Biochemist: The target is a carrier domain-containing protein from unclassified Candidatus Micrarchaeota. Its site sets charged and polar loop residues beside greasy side chains, so an antibody Fv must cover hydrocarbon without stranding charges.

Target: MSNTTKLAGIITGILGVTEKELRDDRKVGEIPNWDSFNNLQIITSVEEAFGVHFTTDEIINAATYGDVKRLLEKHGVKMD

Starting Fv: VH: DVQLQESGPGLVKPSQSLSLTCTVTGYSITSDNEWNWIRQFPGNELEWMGYISDDGITRYNPSLKSRISITRDTSKNQFFLQLNPVTTEDTATYYCARINILRGIFDYWGQGTLVTVSA VL: DIKMTQSPSLMSASPGEKVTMTCSASSSVPGIYWYQQKPRSSPKPWIYLTKKLASGVPARFSGSGSGTSYSLTISSMEAEDAATYYCQQGFGSNITFGAGTKLEIK

Computed backbone of the complex, before any changes:
């Protein structure tokens, strides 16, 4: 299973949506059910699943689904 | 600048409905954020009551779920609290406040309105 | 619901003293938030995501902690820092606040 599929599985599982909602340029606020509660749960679950730790500045600037993928790449996770 | 202002009756009788309005200026309530009601009791304890999101989705404090409704009028850039029925234990200062989804903090607050529930 | 416990409920400090107050969560949270409130005013955002200072907050303030144990520190007390400080969590199904620490100037 690719790391992109793993990330999408975490997010769709928390939000109750399908992968078609997860386009790279889509703002997290535009994705159904992505509220402040679920955002914290997504960040925590992603950190645990990939063994990474995001800084506060990284968290507050991850405005799109694609930004979350870019953060994982920045932390050494290959997303292909 | 974003400003929030609460308005509504300051005195409500027990068993009746409490209705408050939050008027927002300087930012659209349909743009990315969550629009919240918070109250502060006479002993200074703060309680989150619930929110309506930019998409109109609501979340409520489970302890209030049977009595609370949060709605909005996007044409007036307002959102509303209804709490029904009320008791004297609902006497508090009521605030409206905004959360940004990414930051998760209540970054803008109204100045608050005191509501007294008394026979 | 995650219960937030603040300690002490009341404290005093002289100008220039280091101040530390604590906030405990009943179960682990990914981070917490702090607010400053002065009499007859609404709470103000102070520290978010455990340690990031909100806009306009003096650099003498800092936040730290993880899991269930968090703190707010003032490196050198100033008179304007006298206020009540509330911690807050927003993880899970509810947002909950601590009961506050009232900080007075000696």

Structural biologist: Every structure and outcome here is a computer prediction, not a measurement. Numbering runs sequentially along each chain, and residues without a VH or VL label are the target's.

Biochemist: The first round changes VH aspartate 32 to alanine, VL tyrosine 33 to isoleucine and VL asparagine 94 to tyrosine. Is that an improvement?

Structural biologist: No, a large predicted step backward. VH Asp32 starts in a salt bridge with Lys27, while VL Tyr33 and Asn94 graze Leu40 and Phe37. The variant has no reliable pose, and no single mutation can be blamed.

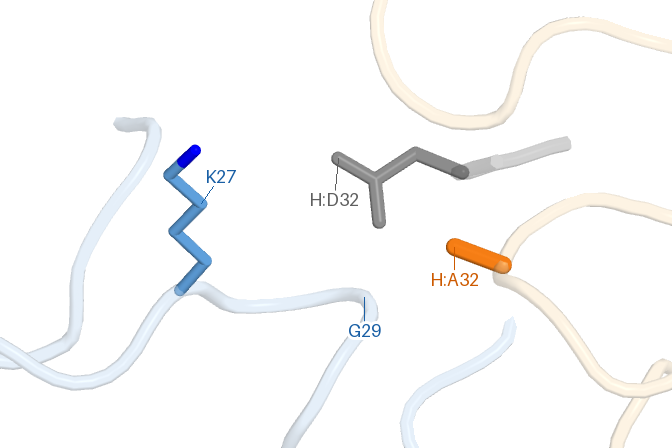
VH aspartate 32 to alanine near Lys27 and Gly29, with the old side chain gray, the new one orange and target residues blue. Each close-up shows one of several predicted models, with close polar atoms joined by dashes; some don't hold up in repeat predictions, and the text doesn't count them.

Biochemist: What about VH isoleucine 99 to leucine, VH leucine 102 to tyrosine and VL phenylalanine 91 to serine?

Structural biologist: Decline, predicted to be steep. Originally VH Ile99 brushes Ser36, VH Leu102 rests on Ile60, Ala62 and Ala63, and VL Phe91 lies against Gln41. Tyrosine may crowd that nonpolar patch, but the variant's placement is too uncertain to tell.

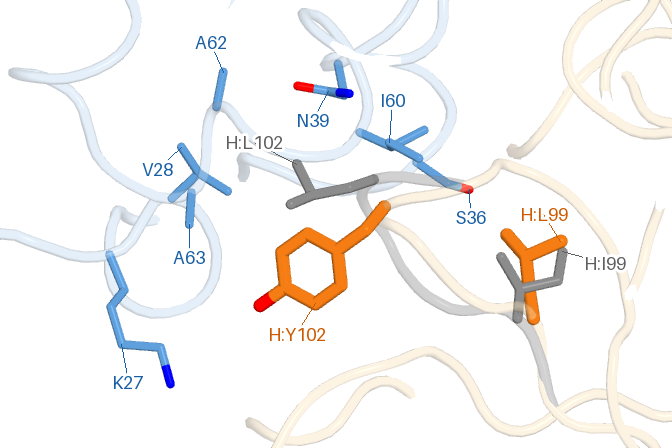
VH leucine 102 to tyrosine and isoleucine 99 to leucine, laid onto the earlier pose near Ser36, Ile60, Ala62 and Ala63.

Biochemist: How would VH glutamate 34 to isoleucine, VH arginine 103 to lysine and VL phenylalanine 91 to histidine fare?

Structural biologist: Likely far worse, by prediction. VH Glu34 hydrogen-bonds to Ser36 and its backbone, which isoleucine's side chain cannot do. The packing of VH Arg103 on Ile60 and VL Phe91 on Gln41 is also at stake, and no dependable pose emerges to separate these effects.

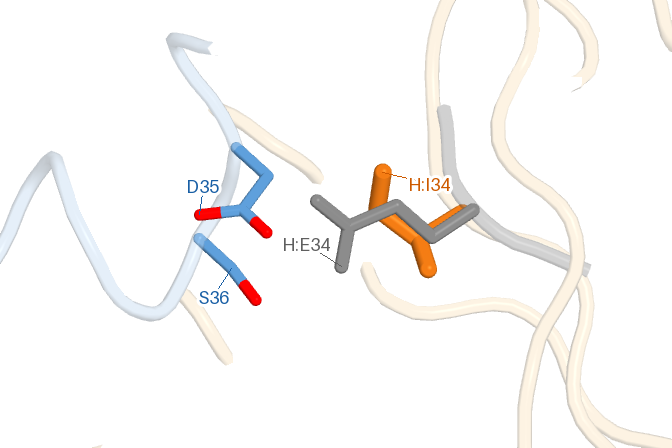
VH glutamate 34 to isoleucine, laid onto the earlier pose beside Asp35 and Ser36.

Biochemist: Does VL glycine 31 to alanine improve on the start?

Structural biologist: Yes, a predicted improvement, and it becomes the current lead. Neither residue touches the target steadily, and VH Asp32 loses its salt bridge, so contacts don't explain it. Alanine might stiffen CDR-L1.

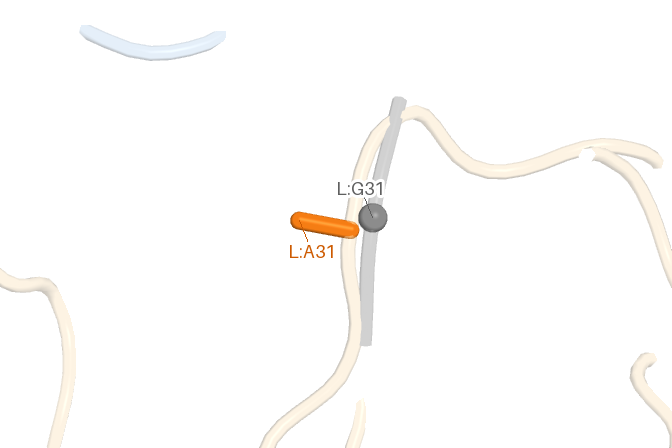
VL glycine 31 to alanine, with no target residue close enough to draw.

Biochemist: Your verdict on VH arginine 103 to methionine?

Structural biologist: Decline in predicted binding, so arginine stays. Both side chains lie against Ile60, leaving the cause unclear. Arginine's charge may suit this largely acidic target.

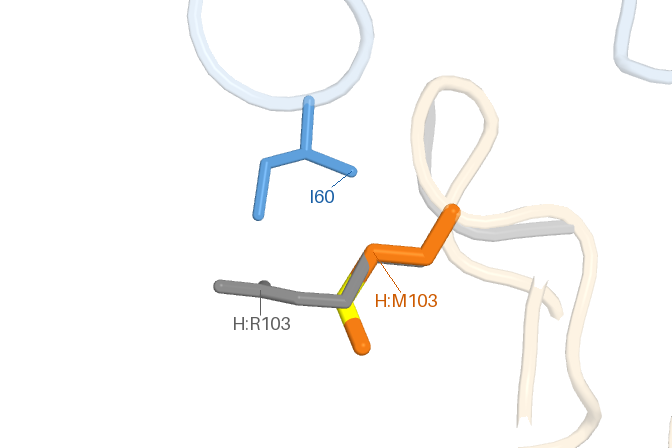
VH arginine 103 to methionine beside Ile60.

Biochemist: Were the lead to carry VL phenylalanine 91 to lysine, how would it do?

Structural biologist: Likely worse, as modelled. The ring lightly touches Leu40 and Gln41, whereas lysine holds no steady contact, and VH Ile101 slips off Asp35. A flexible cation probably fills this space poorly.

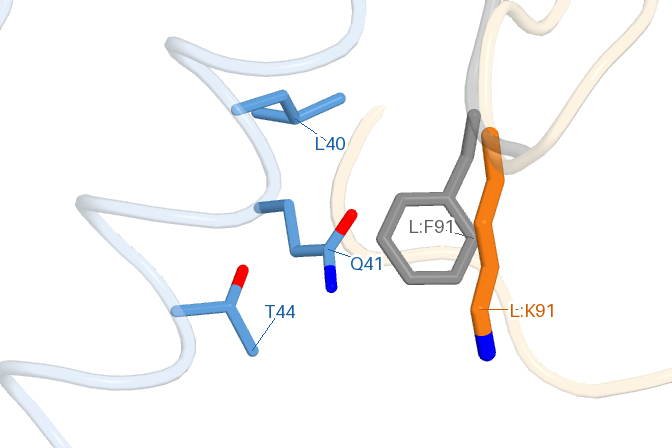
VL phenylalanine 91 to lysine near Leu40, Gln41 and Thr44.

Biochemist: Are VH aspartate 32 to asparagine, VL leucine 49 to aspartate and VL lysine 52 to glutamate together an improvement?

Structural biologist: No, a large predicted setback. In the lead, VH Asp32 sits near Glu30, VL Leu49 covers Thr56 and Ile59, and VL Lys52 pairs with Asp57. The variant finds no convincing pose. New carboxylates facing hydrocarbon and Asp57 are plausible causes, though neither is isolated.

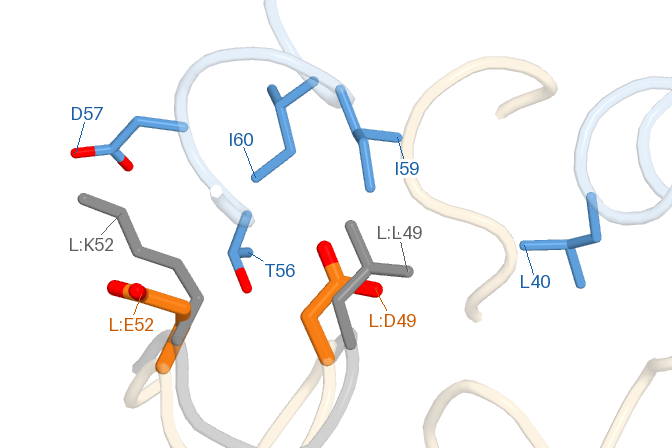
VL leucine 49 to aspartate and lysine 52 to glutamate near Thr56, Asp57 and Ile59.

Biochemist: A verdict on VL serine 93 to leucine?

Structural biologist: Decline, the prediction says. Either residue only skims Phe37, so the extra hydrocarbon buys no packing and may simply remain exposed.

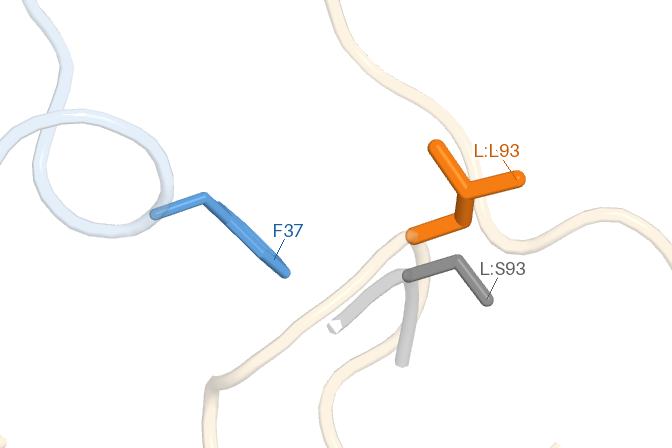
VL serine 93 to leucine near Phe37.

Biochemist: How would VH isoleucine 57 to arginine compare with the lead?

Structural biologist: Likely better, by prediction, and it carries forward. Isoleucine has no stable contact, while arginine just reaches Asn33. That touch explains little, but replacing hydrocarbon with a cation near an acidic loop could help.

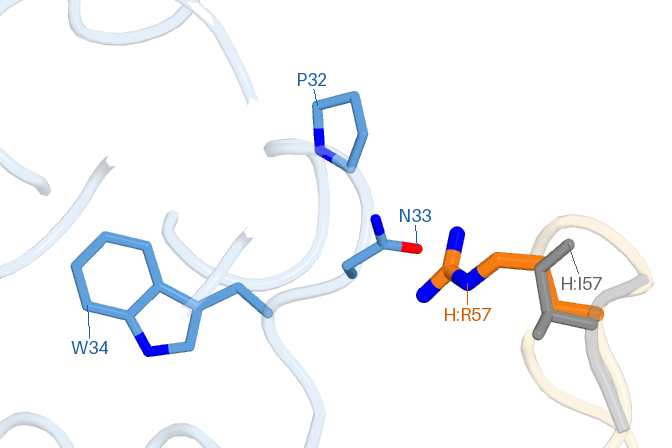
VH isoleucine 57 to arginine near Pro32, Asn33 and Trp34.

Biochemist: Do three VH mutations, aspartate 54 to serine, arginine 59 to lysine and asparagine 100 to histidine, improve things?

Structural biologist: No, they are predicted on par, so the lead stands. VH Lys59 keeps arginine's salt bridge to Asp35 and packing on Phe37, suggesting either cation serves. VH position 54 still grazes Gly29, VH position 100 stays disengaged, and VH Ile101 leaves Asn39.

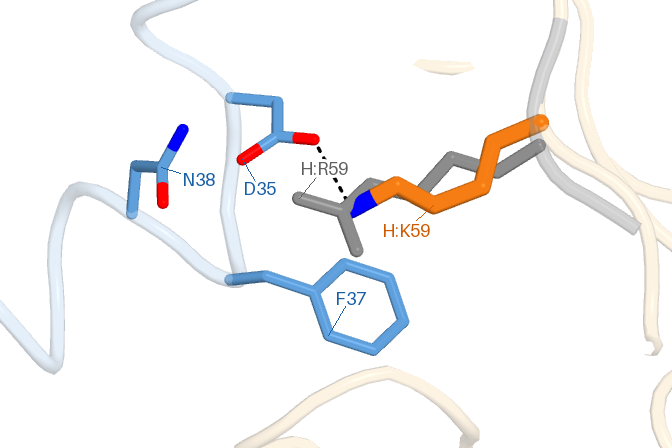
VH arginine 59 to lysine beside Asp35, Phe37 and Asn38.

Biochemist: And VL proline 30 to leucine?

Structural biologist: Decline, as computed. Leucine keeps proline's contact with Leu40 and adds Thr44, but VL Phe91 loses its packing on Gln41. Proline's rigidity may matter more than extra reach.

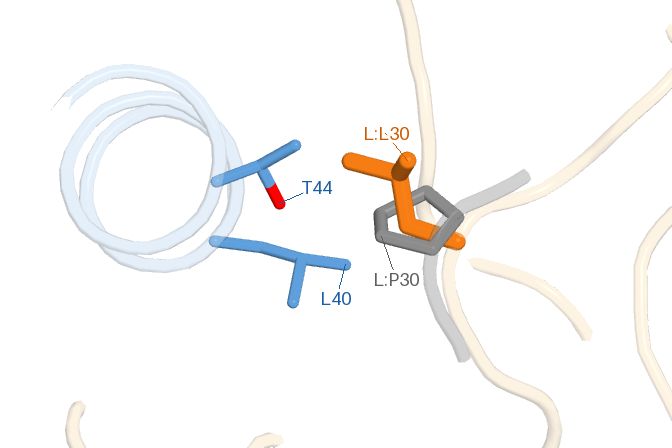
VL proline 30 to leucine beside Leu40 and Thr44.

Biochemist: How would VH aspartate 54 to tyrosine, VH aspartate 55 to isoleucine and VL lysine 52 to serine fare?

Structural biologist: Likely better, in the model, making this the current lead. Where aspartate only brushes Gly29, VH Tyr54 lies over Gly29 and Glu30 and hydrogen-bonds to the Val28 and Glu30 backbone. VH position 55, previously unengaged, now rests on Glu30. VL Ser52 trades the Asp57 salt bridge for a hydrogen bond to Thr56.

Nearby, VH Ser31 and Asp32 engage Lys27, VH Ile101 shifts from Asn39 to Val28, and VL Leu49 leaves Thr56. Removing acids near Glu30 probably helps, but the credit belongs to the set.

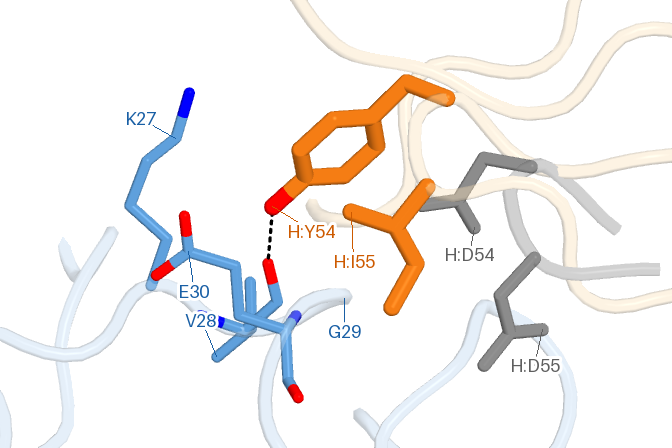
VH aspartate 54 to tyrosine and aspartate 55 to isoleucine beside Lys27, Val28, Gly29 and Glu30.

Biochemist: Is VH isoleucine 101 to glycine an improvement?

Structural biologist: No, a large predicted step backward. Isoleucine sits against Val28 and Asp35, while glycine barely reaches Ser36 and Asn39. VH Ser31 releases Lys27, and VL Leu49 and Phe91 leave Leu40, the latter for Gln41. Glycine probably leaves a cavity and loosens CDR-H3.

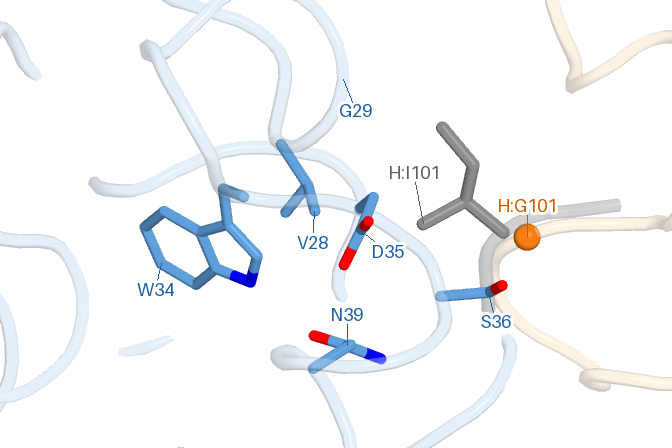
VH isoleucine 101 to glycine near Val28, Asp35, Ser36 and Asn39.

Biochemist: A verdict on VL isoleucine 95 to leucine?

Structural biologist: Unchanged, by prediction, so isoleucine stays. Both isomers cover Phe37, which apparently accepts either shape. VH Ile101 regains Asn39 without evident benefit.

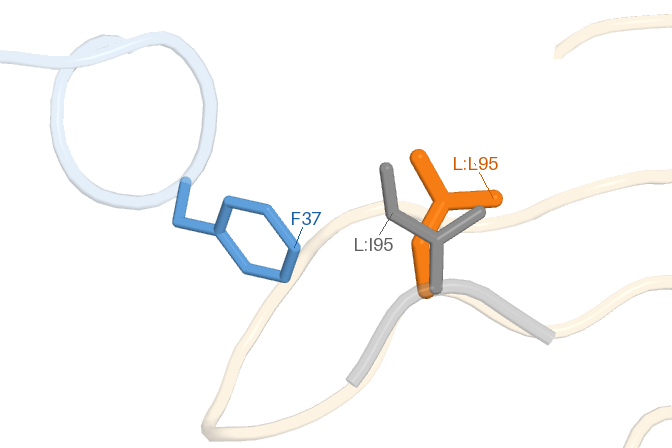
VL isoleucine 95 to leucine beside Phe37.

Biochemist: How would VH asparagine 33 to glutamate compare?

Structural biologist: Likely on par, as modelled, and it isn't kept. Neither residue contacts the target consistently. VH Ile101 loses its packing on Val28 and Asp35 without apparent cost, so glycine's penalty there may owe more to loop shape than to those contacts.

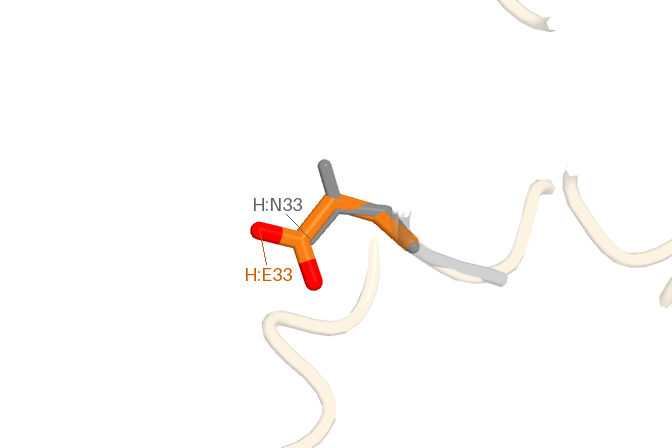
VH asparagine 33 to glutamate, with no target residue close enough to draw.

Biochemist: Which design is best overall?

Structural biologist: The current lead, with a confidently modelled interface and far better predicted binding than the start. It carries VL Ala31 and Ser52 with VH Tyr54, Ile55 and Arg57, which now rests on Pro32.

Its sequence: VH: DVQLQESGPGLVKPSQSLSLTCTVTGYSITSDNEWNWIRQFPGNELEWMGYISYIGRTRYNPSLKSRISITRDTSKNQFFLQLNPVTTEDTATYYCARINILRGIFDYWGQGTLVTVSA VL: DIKMTQSPSLMSASPGEKVTMTCSASSSVPAIYWYQQKPRSSPKPWIYLTKSLASGVPARFSGSGSGTSYSLTISSMEAEDAATYYCQQGFGSNITFGAGTKLEIK

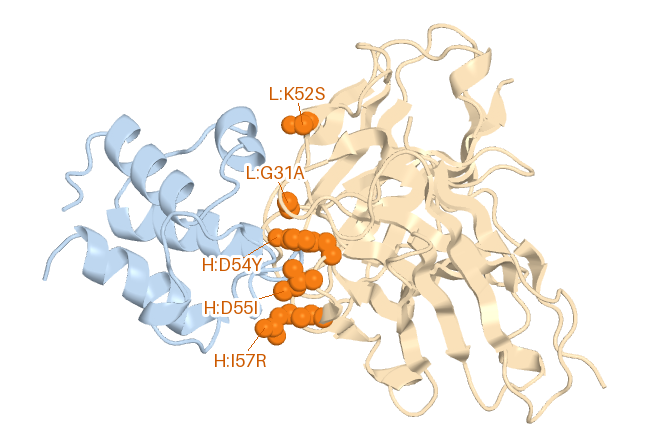
The final complex, with target pale blue, binder pale orange and side chains that differ from the start as orange spheres.

Biochemist: So what does this target want?

Structural biologist: Along the loop, the predictions favor an acid at VH 32 for Lys27, tyrosine and isoleucine at VH 54 and 55 over Glu30, and arginine at VH 57. VH Glu34 hydrogen-bonds to Ser36, while VH Tyr51 and a cation at VH 59 hold Asp35.

The greasy patches get hydrocarbon: VH Trp48 and VL isoleucine or leucine 95 on Phe37, VH Leu102 and the stem of VH Arg103 on Ile60, and VL Pro30, Leu49 and Phe91 on Leu40. Several of these are never varied alone, so their roles are inferred from the pose. Alanine is preferred at VL 31 despite making no steady contact.

The predictions argue most strongly, among single mutations, against glycine at VH 101. They also disfavor methionine at VH 103, lysine at VL 91, leucine at VL 30 or 93 and, less certainly, acids at VL 49 and 52.